# Designing a minibinder for the cryptic asc operon repressor

The target is the cryptic asc operon repressor of Enterobacteriaceae, possibly a single domain of it. Its site combines a strand available for backbone pairing with hydrophobic and charged side chains from neighbouring strands, helices and loops.

Target sequence: MKYGDSSMTRGYEACRELLEEGIAFTALFACNDDMALGASKALHQAGLRIPQDISLFGFDDAPSAKWLEPALSTVYLPIDSMITTAIDQAIRLASGEELEPIPPFTGTLVLRDSVTTGPFFQSDC

Starting binder, 77 residues: MERIRVDRDGGFTIVVIKMSPERLRIALEAIRRVGFRAGNIIFIGAPEDDEESEEEREEIREILREFLESYEERARQ

Backbone model:
């Protein structure tokens, strides 16, 4: 059974296929940081610079994200809080309480070196 | 590879490859916070554990449509 690196392989292959097809893009968002790592390999092999040619985002803020070159911009989810809230809600529902809606958790953007700021920020200069 | 493509007037394209609706919503919200405006944007996911249902594919299309409408509204201002 494949374990850690299958996401890296899929990110690499998906990105390589896009490049071989000649699909033009300026930003790539991977669904997790391992896929972003694989995609970064494909981009570098094609001679593309991150972030100068392609902005790259990952997801999860895995410990490895800050060690990549360039350091990977990503999205952090508060998993512990999400689990605790879900458990508390399940217990309270099982006890017969009516619950008020809880807003969905949102991700926290962690900007590092793999993304250039968009025209919105540049237009303020 | 299977793709969900939404084109915007003027050549701006978003392509989603196997990303769950939940993660896509979060990624799009991150784009809104940064004010990031790129040309074509690619989202790649890893849905190997799940087949994409037609309900999920339609949900992804709706999420993208809402995002692009919001993006165009801001561009007019």
């Amino acid at each position: 059974m494949k374990y850690g690196d299958s996401s890296m392989t899929r990110g690499y292959e998906a990105c390589r296929e896009l490049l071989e097809e000649g699909i033009a893009f300026t930003a790539l968002f991977a669904c997790n940081d391992d896929m972003a790592l694989g995609a970064s390999k494909a981009l570098h092999q094609a001679g593309l610079r991150i972030p100068q040619d392609i902005s790259l985002f990952g997801f999860d803020d895995a410990p490895s994200a800050k060690w990549l070159e360039p350091a990977l911009s990503t999205v952090y989810l508060p998993i512990d809080s999400m689990i605790t809230t879900a458990i508390d809600q399940a217990i309270r529902l099982a006890s017969g309480e009516e619950l008020e809606p809880i807003p969905p958790f949102t991700g926290t953007l962690v900007l590092r070196d793999s993304v250039t700021t968009g025209p919105f920020f540049q237009s303020d200069c | 590879m299977e793709r969900i493509r939404v084109d915007r007037d003027g050549g701006f394209t978003i392509v989603v490859i196997k990303m769950s609706p939940e993660r896509l919503r979060i990624a799009l919200e991150a784009i809104r916070r940064v004010g990031f405006r790129a040309g074509n944007i690619i989202f790649i996911g890893a849905p190997e554990d799940d087949e994409e249902s037609e309900e999920e594919r339609e949900e992804i299309r709706e999420i993208l449509r809402e995002f692009l409408e919001s993006y165009e509204e801001r561009a007019r201002q």

All structures and outcomes here come from computed models of the complex, not from measurement. Each round edits the best design so far, and edits carry forward only if the result ranks higher. Residues belong to the binder unless marked as the target's.

## Round 1: I17Q

I17, in the second strand, rests against target L18. What happens with a polar glutamine here?

Prediction: The edit is tolerated, with little change in rank. Q17 only grazes target A14, so the contact with target L18 appears dispensable.

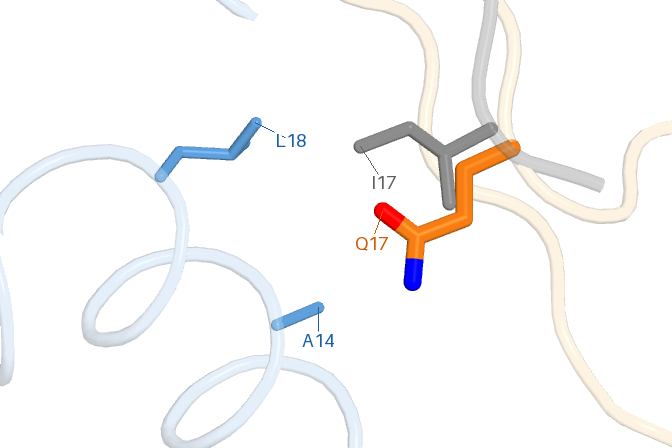
I17Q near target A14 and L18, with the old side chain gray, the new one orange and target residues blue. Each close-up shows one of several predicted models, with close polar atoms joined by dashes; the text goes by what most predictions agree on, which may be fewer bonds.

## Round 2: R23K

R23, in the first helix, hydrogen-bonds to the backbone of target C31, touches target F59 and forms a salt bridge with target D60. How does lysine compare?

Prediction: It ranks about the same. K23 keeps the hydrogen bond and packing without the salt bridge, which suggests that the bridge adds little.

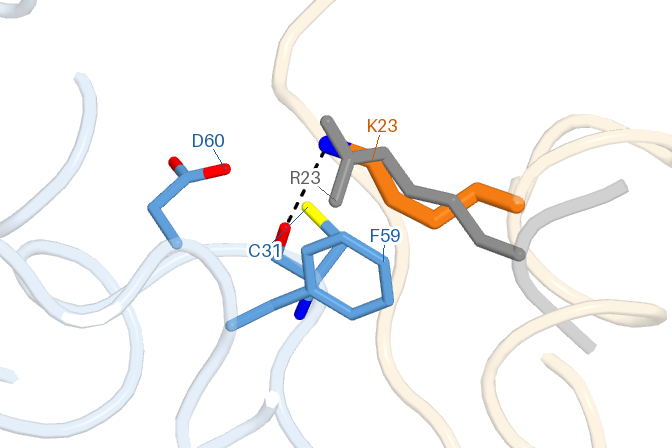
R23K beside target C31, F59 and D60.

## Round 3: R33T + I44G + E48D

Helix residue R33 hydrogen-bonds to the backbone of target G107. I44, in the third strand, pairs with target F29 and C31 and packs against target A14, L28, A30 and M35. Loop residue E48 has no stable contact. What does changing all three do?

Prediction: The design ranks lower, and its placement on the target is uncertain. Glycine removes a hydrophobic side chain and tends to loosen strands, making I44G a plausible but unproven cause.

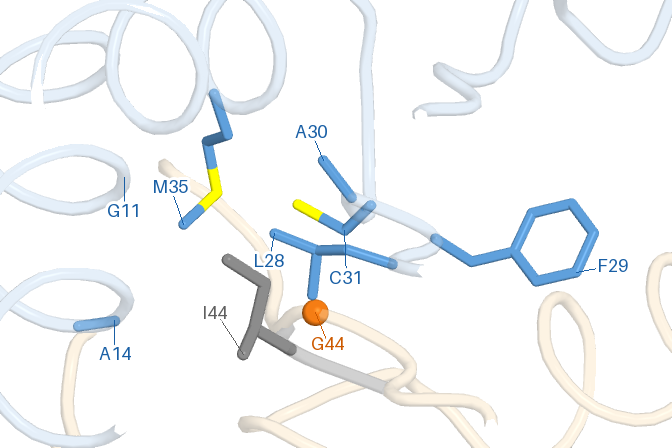
I44G among target A14, L28, A30 and M35.

## Round 4: E48D

E48 has no regular partner on the target. What if it alone is shortened?

Prediction: The rank holds steady, and D48 also lacks a partner. This points to R33T, I44G or both for the previous loss.

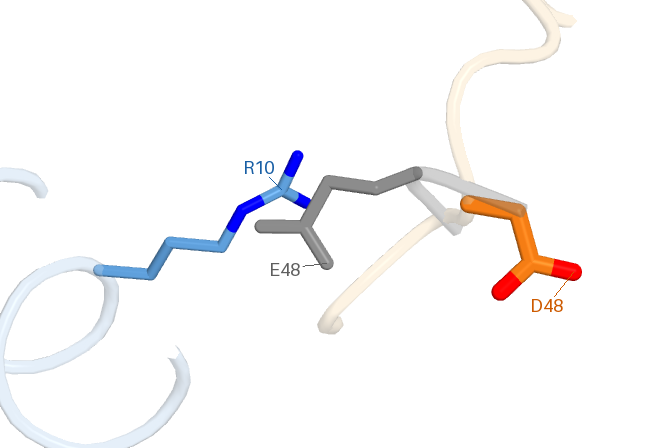
E48D near target R10.

## Round 5: A38N

A38, in the loop before the third strand, brushes target T26. How does asparagine fare?

Prediction: A38N ranks higher and is carried forward. N38 makes no lasting contact, though I31 now reaches target F57. The benefit may be indirect, perhaps through the loop's shape, since asparagine suits turns.

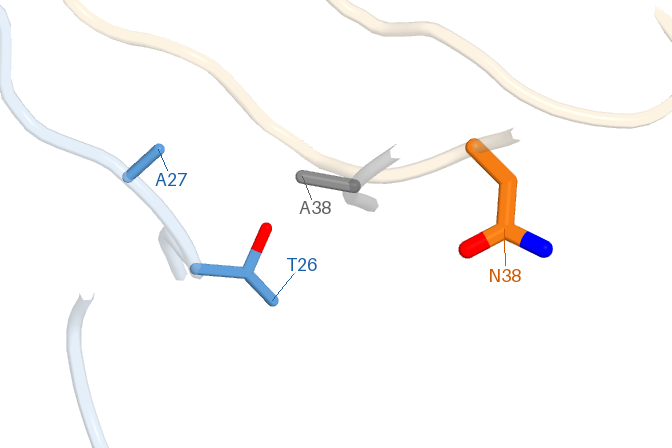
A38N near target T26 and A27.

## Round 6: R23K + N40R + A46D

R23 contacts target C31, F59 and D60. Strand residue N40 lies along target A24 to A27, and loop residue A46 skims target C31 and M35. What follows from these charged replacements?

Prediction: The combination is advantageous, and all three edits are kept. D46 forms a salt bridge with target R10 and packs against target M35. R40 retains the strand pairing and leans on target A24 and F25, while K23 gives up the bridge to target D60. Since R23K alone changes little, the gain probably comes from position 40, position 46 or both.

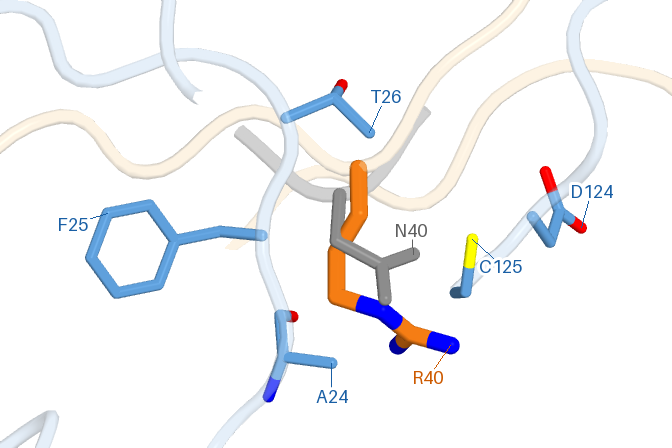
N40R with target A24, F25 and T26.

## Round 7: I42V

Strand residue I42 pairs with target A27 and F29 and touches target L18, F25 and L28. Does one carbon fewer matter?

Prediction: The edit is tolerated without a gain, so I42 stays. Valine loses target L18 but keeps the rest, as might be expected of another branched, strand-friendly residue.

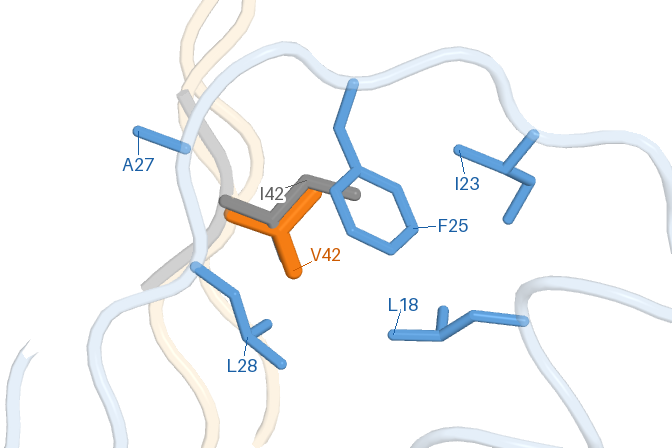
I42V among target L18, F25 and L28.

## Round 8: G35D + N38A + G39P

Loop residue G35 lightly touches target T117, and N38 target F120 and Q122. G39, opening the third strand, brushes target T26. How does this stretch respond to replacement?

Prediction: The set is damaging. D35 gains hydrogen bonds to target G118 and F120, while A38 and P39 graze target T26. A30 shifts from target F29 to target V75, V34 loses target F57, and F36 loses target T117. Disturbed packing may outweigh the new bonds, but no single edit can be blamed here.

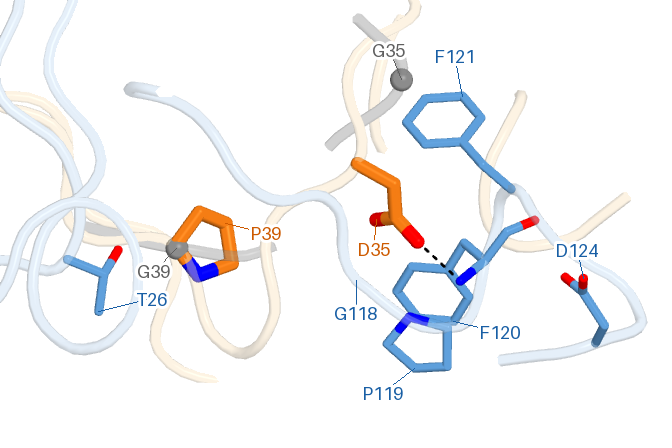
G35D + G39P with target T26, G118, F120 and F121.

## Round 9: D9P + R33Q + I42V

Loop residue D9 has no consistent contact, R33 bonds to the backbone of target G107, and I42 touches target L18, F25 and L28. What do these edits do together?

Prediction: The result ranks higher and becomes the best design so far. P9 has no partner, Q33 just reaches target L109, and V42 again lets go of target L18. The contacts do not explain the gain. As I42V alone is neutral, D9P or R33Q probably contributes.

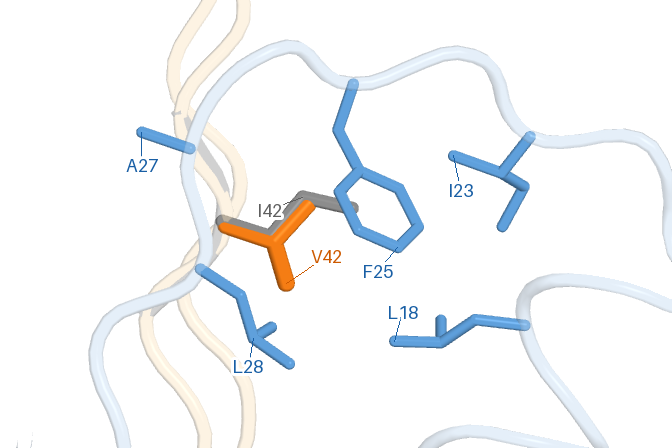
I42V with target L18, F25, A27 and L28.

## Round 10: E29D + R40N + D46A

Helix residue E29 has no stable contact, R40 lies along target A24 to A27, and D46 engages target R10 and M35. What if E29 is shortened while the other two revert?

Prediction: This design ranks far lower. N40 preserves the strand pairing and D29 grazes target T106, but A46 cannot bridge to target R10, and P47 loses target M35. The missing charge pair is a likely contributor, although it is not tested alone.

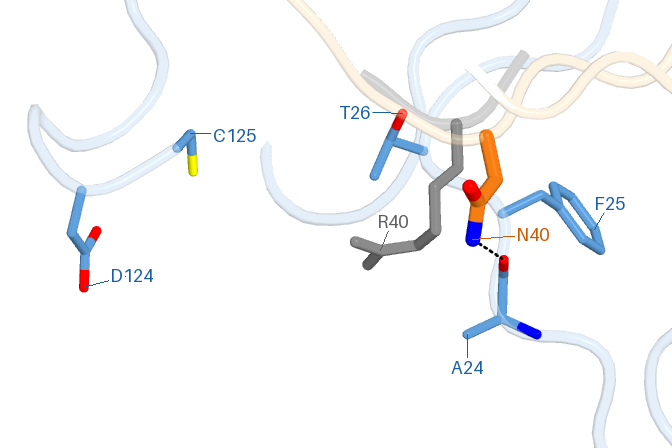
R40N near target A24, F25 and T26.

## Round 11: G39P

G39 makes only glancing contact with target T26. What does proline do by itself?

Prediction: It is severely damaging. P39 has no steady partner, R40 loses its hydrogen bond and packing with target A24, and V34 loses target V115. Proline restricts the backbone and lacks an amide hydrogen, so it probably distorts the entry to the pairing strand.

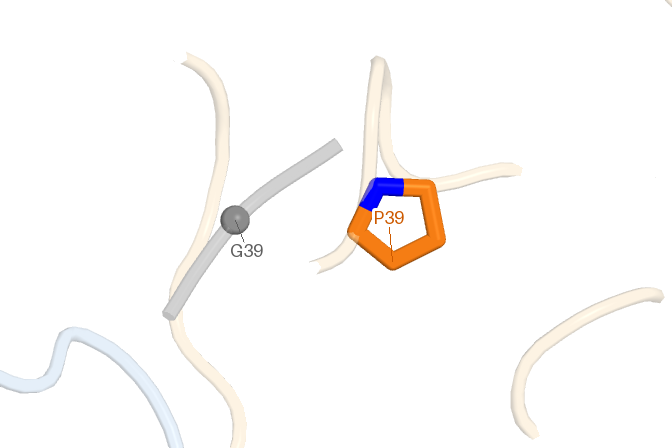
G39P, with the old binder laid onto the new pose and no target residue close enough to draw.

## Round 12: G35D

G35 just reaches target F121. What is the effect of aspartate alone?

Prediction: The rank falls. D35 only skims target G118, P119 and F121. Despite new contacts nearby, A30 leaves target F29, and V34 leaves target F57 and V115. Glycine may allow a turn that seats the helix on this hydrophobic surface.

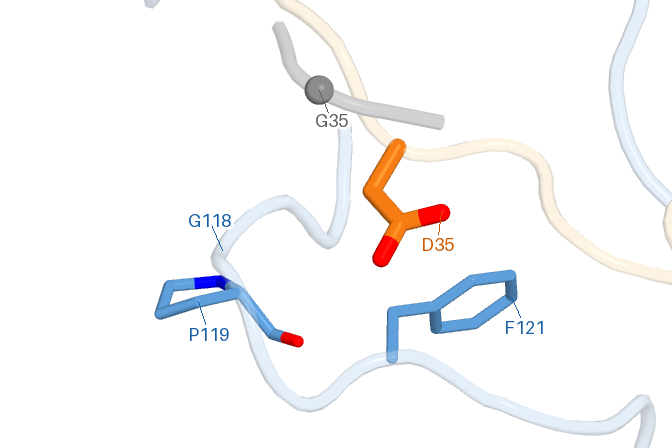
G35D beside target G118, P119 and F121.

## Round 13: G39P + R40N + D46A

G39 brushes target T26, R40 follows target A24 to A27, and D46 meets target R10 and M35. How does proline combine with the two reversions?

Prediction: Together they rank lower. P39 has no partner, N40 loses target A24, and A46 loses the salt bridge, echoing earlier losses. The contacts do not explain why the drop is smaller than for G39P alone.

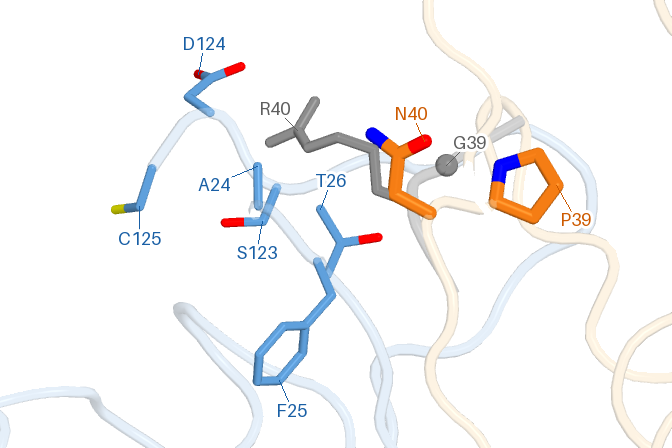
G39P + R40N with target A24, F25 and T26.

## Round 14: F36L + G39P + P47D

Loop residue F36 nestles against target F57, V115 and F121. G39 grazes target T26, and loop residue P47 rests on target R10 and M35. Where does this trio rank?

Prediction: It ranks below the best design so far. L36 retains only target F57, D47 has no stable contact, and P39 still grazes target T26. Reduced packing may matter, but G39P could account for the loss by itself.

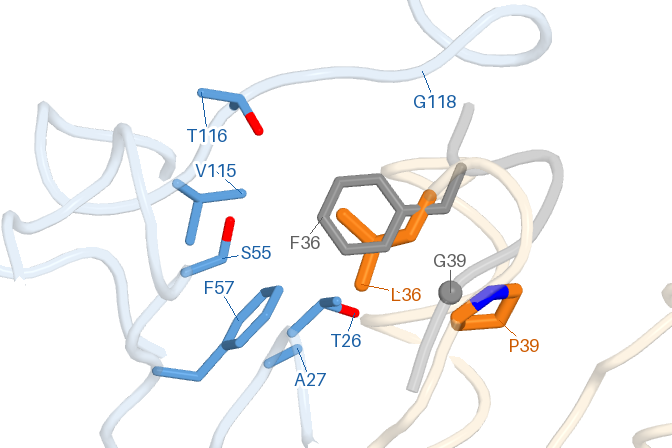
F36L + G39P with target T26, F57 and V115.

## Round 15: I17Y + F36Y + F43M

I17 lightly touches target L18, F36 contacts target F57, V115 and F121, and strand residue F43 lies against target F29. What comes of changing the aromatic pattern?

Prediction: These edits are damaging as a group. Y17 has no partner, and M43 still meets target F29. Y36 trades target F121 for target A27 and F120 and hydrogen-bonds to target S55. Burying a hydroxyl or losing the ring at position 43 could be costly, but the effects cannot be separated.

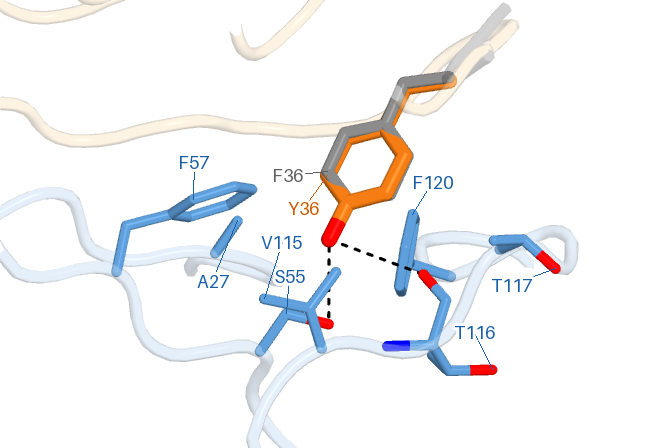
F36Y among target A27, S55, F57, V115 and F120.

## Round 16: E2R + R40N + D46E

Loop residue E2 has no lasting contact, R40 packs against target A24 and F25, and D46 bridges to target R10. How does a longer acid fare alongside the other two edits?

Prediction: The design ranks lower. R2 finds no partner, and N40 packs against target F25 but no longer target A24. E46 contacts target C31 and N32 in place of target R10 and M35. Side-chain length may therefore matter as well as charge, although R40N accompanies every loss of D46.

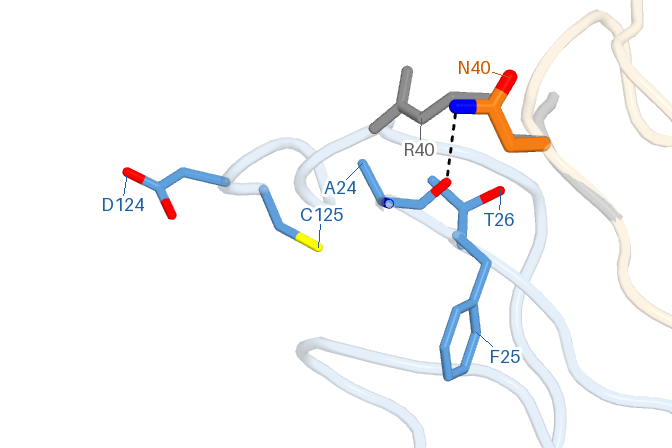
R40N beside target A24, F25 and T26.

## The resulting design

The overall best comes from round 9 and carries D9P + R23K + R33Q + A38N + N40R + I42V + A46D. It ranks far higher than the start, with a confidently predicted interface.

Final sequence: MERIRVDRPGGFTIVVIKMSPEKLRIALEAIRQVGFRNGRIVFIGDPEDDEESEEEREEIREILREFLESYEERARQ

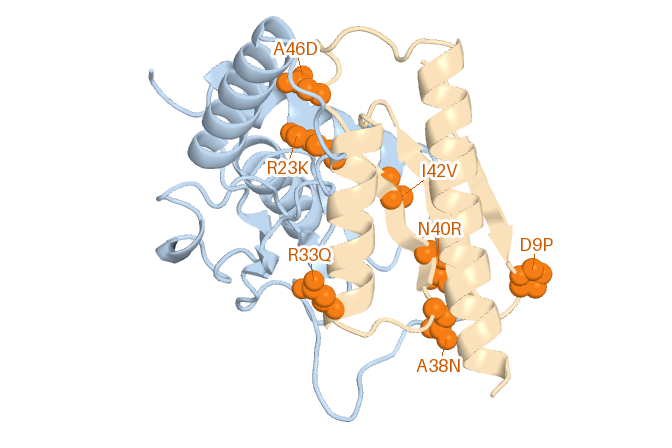
The final complex, with the target pale blue, the binder pale orange and side chains that differ from the start as orange spheres.

## What this target wants from a binder

The predictions favor a strand at positions 40 to 44 that pairs with the target backbone from T26 to C31. Its hydrophobic side chains cover target F25 and A27 to A30, with isoleucine or valine at 42 and, in the best design, I41, F43 and I44. Alongside it, I26, A27, A30, I31, V34 and F36 supply nonpolar packing around target F29, F57, F59 and V115. Either lysine or arginine serves at 23.

The models also favor R40 together with D46, a short acid facing target R10, which P47 and E48 also contact. In the connecting stretch, they prefer asparagine to alanine at 38, and glycine at 35 and 39.

The clearest edits to avoid are G35D and especially G39P, each predicted to be damaging alone. Replacing F36, F43, I44 or P47 also calls for caution, though that evidence comes only from combined edits.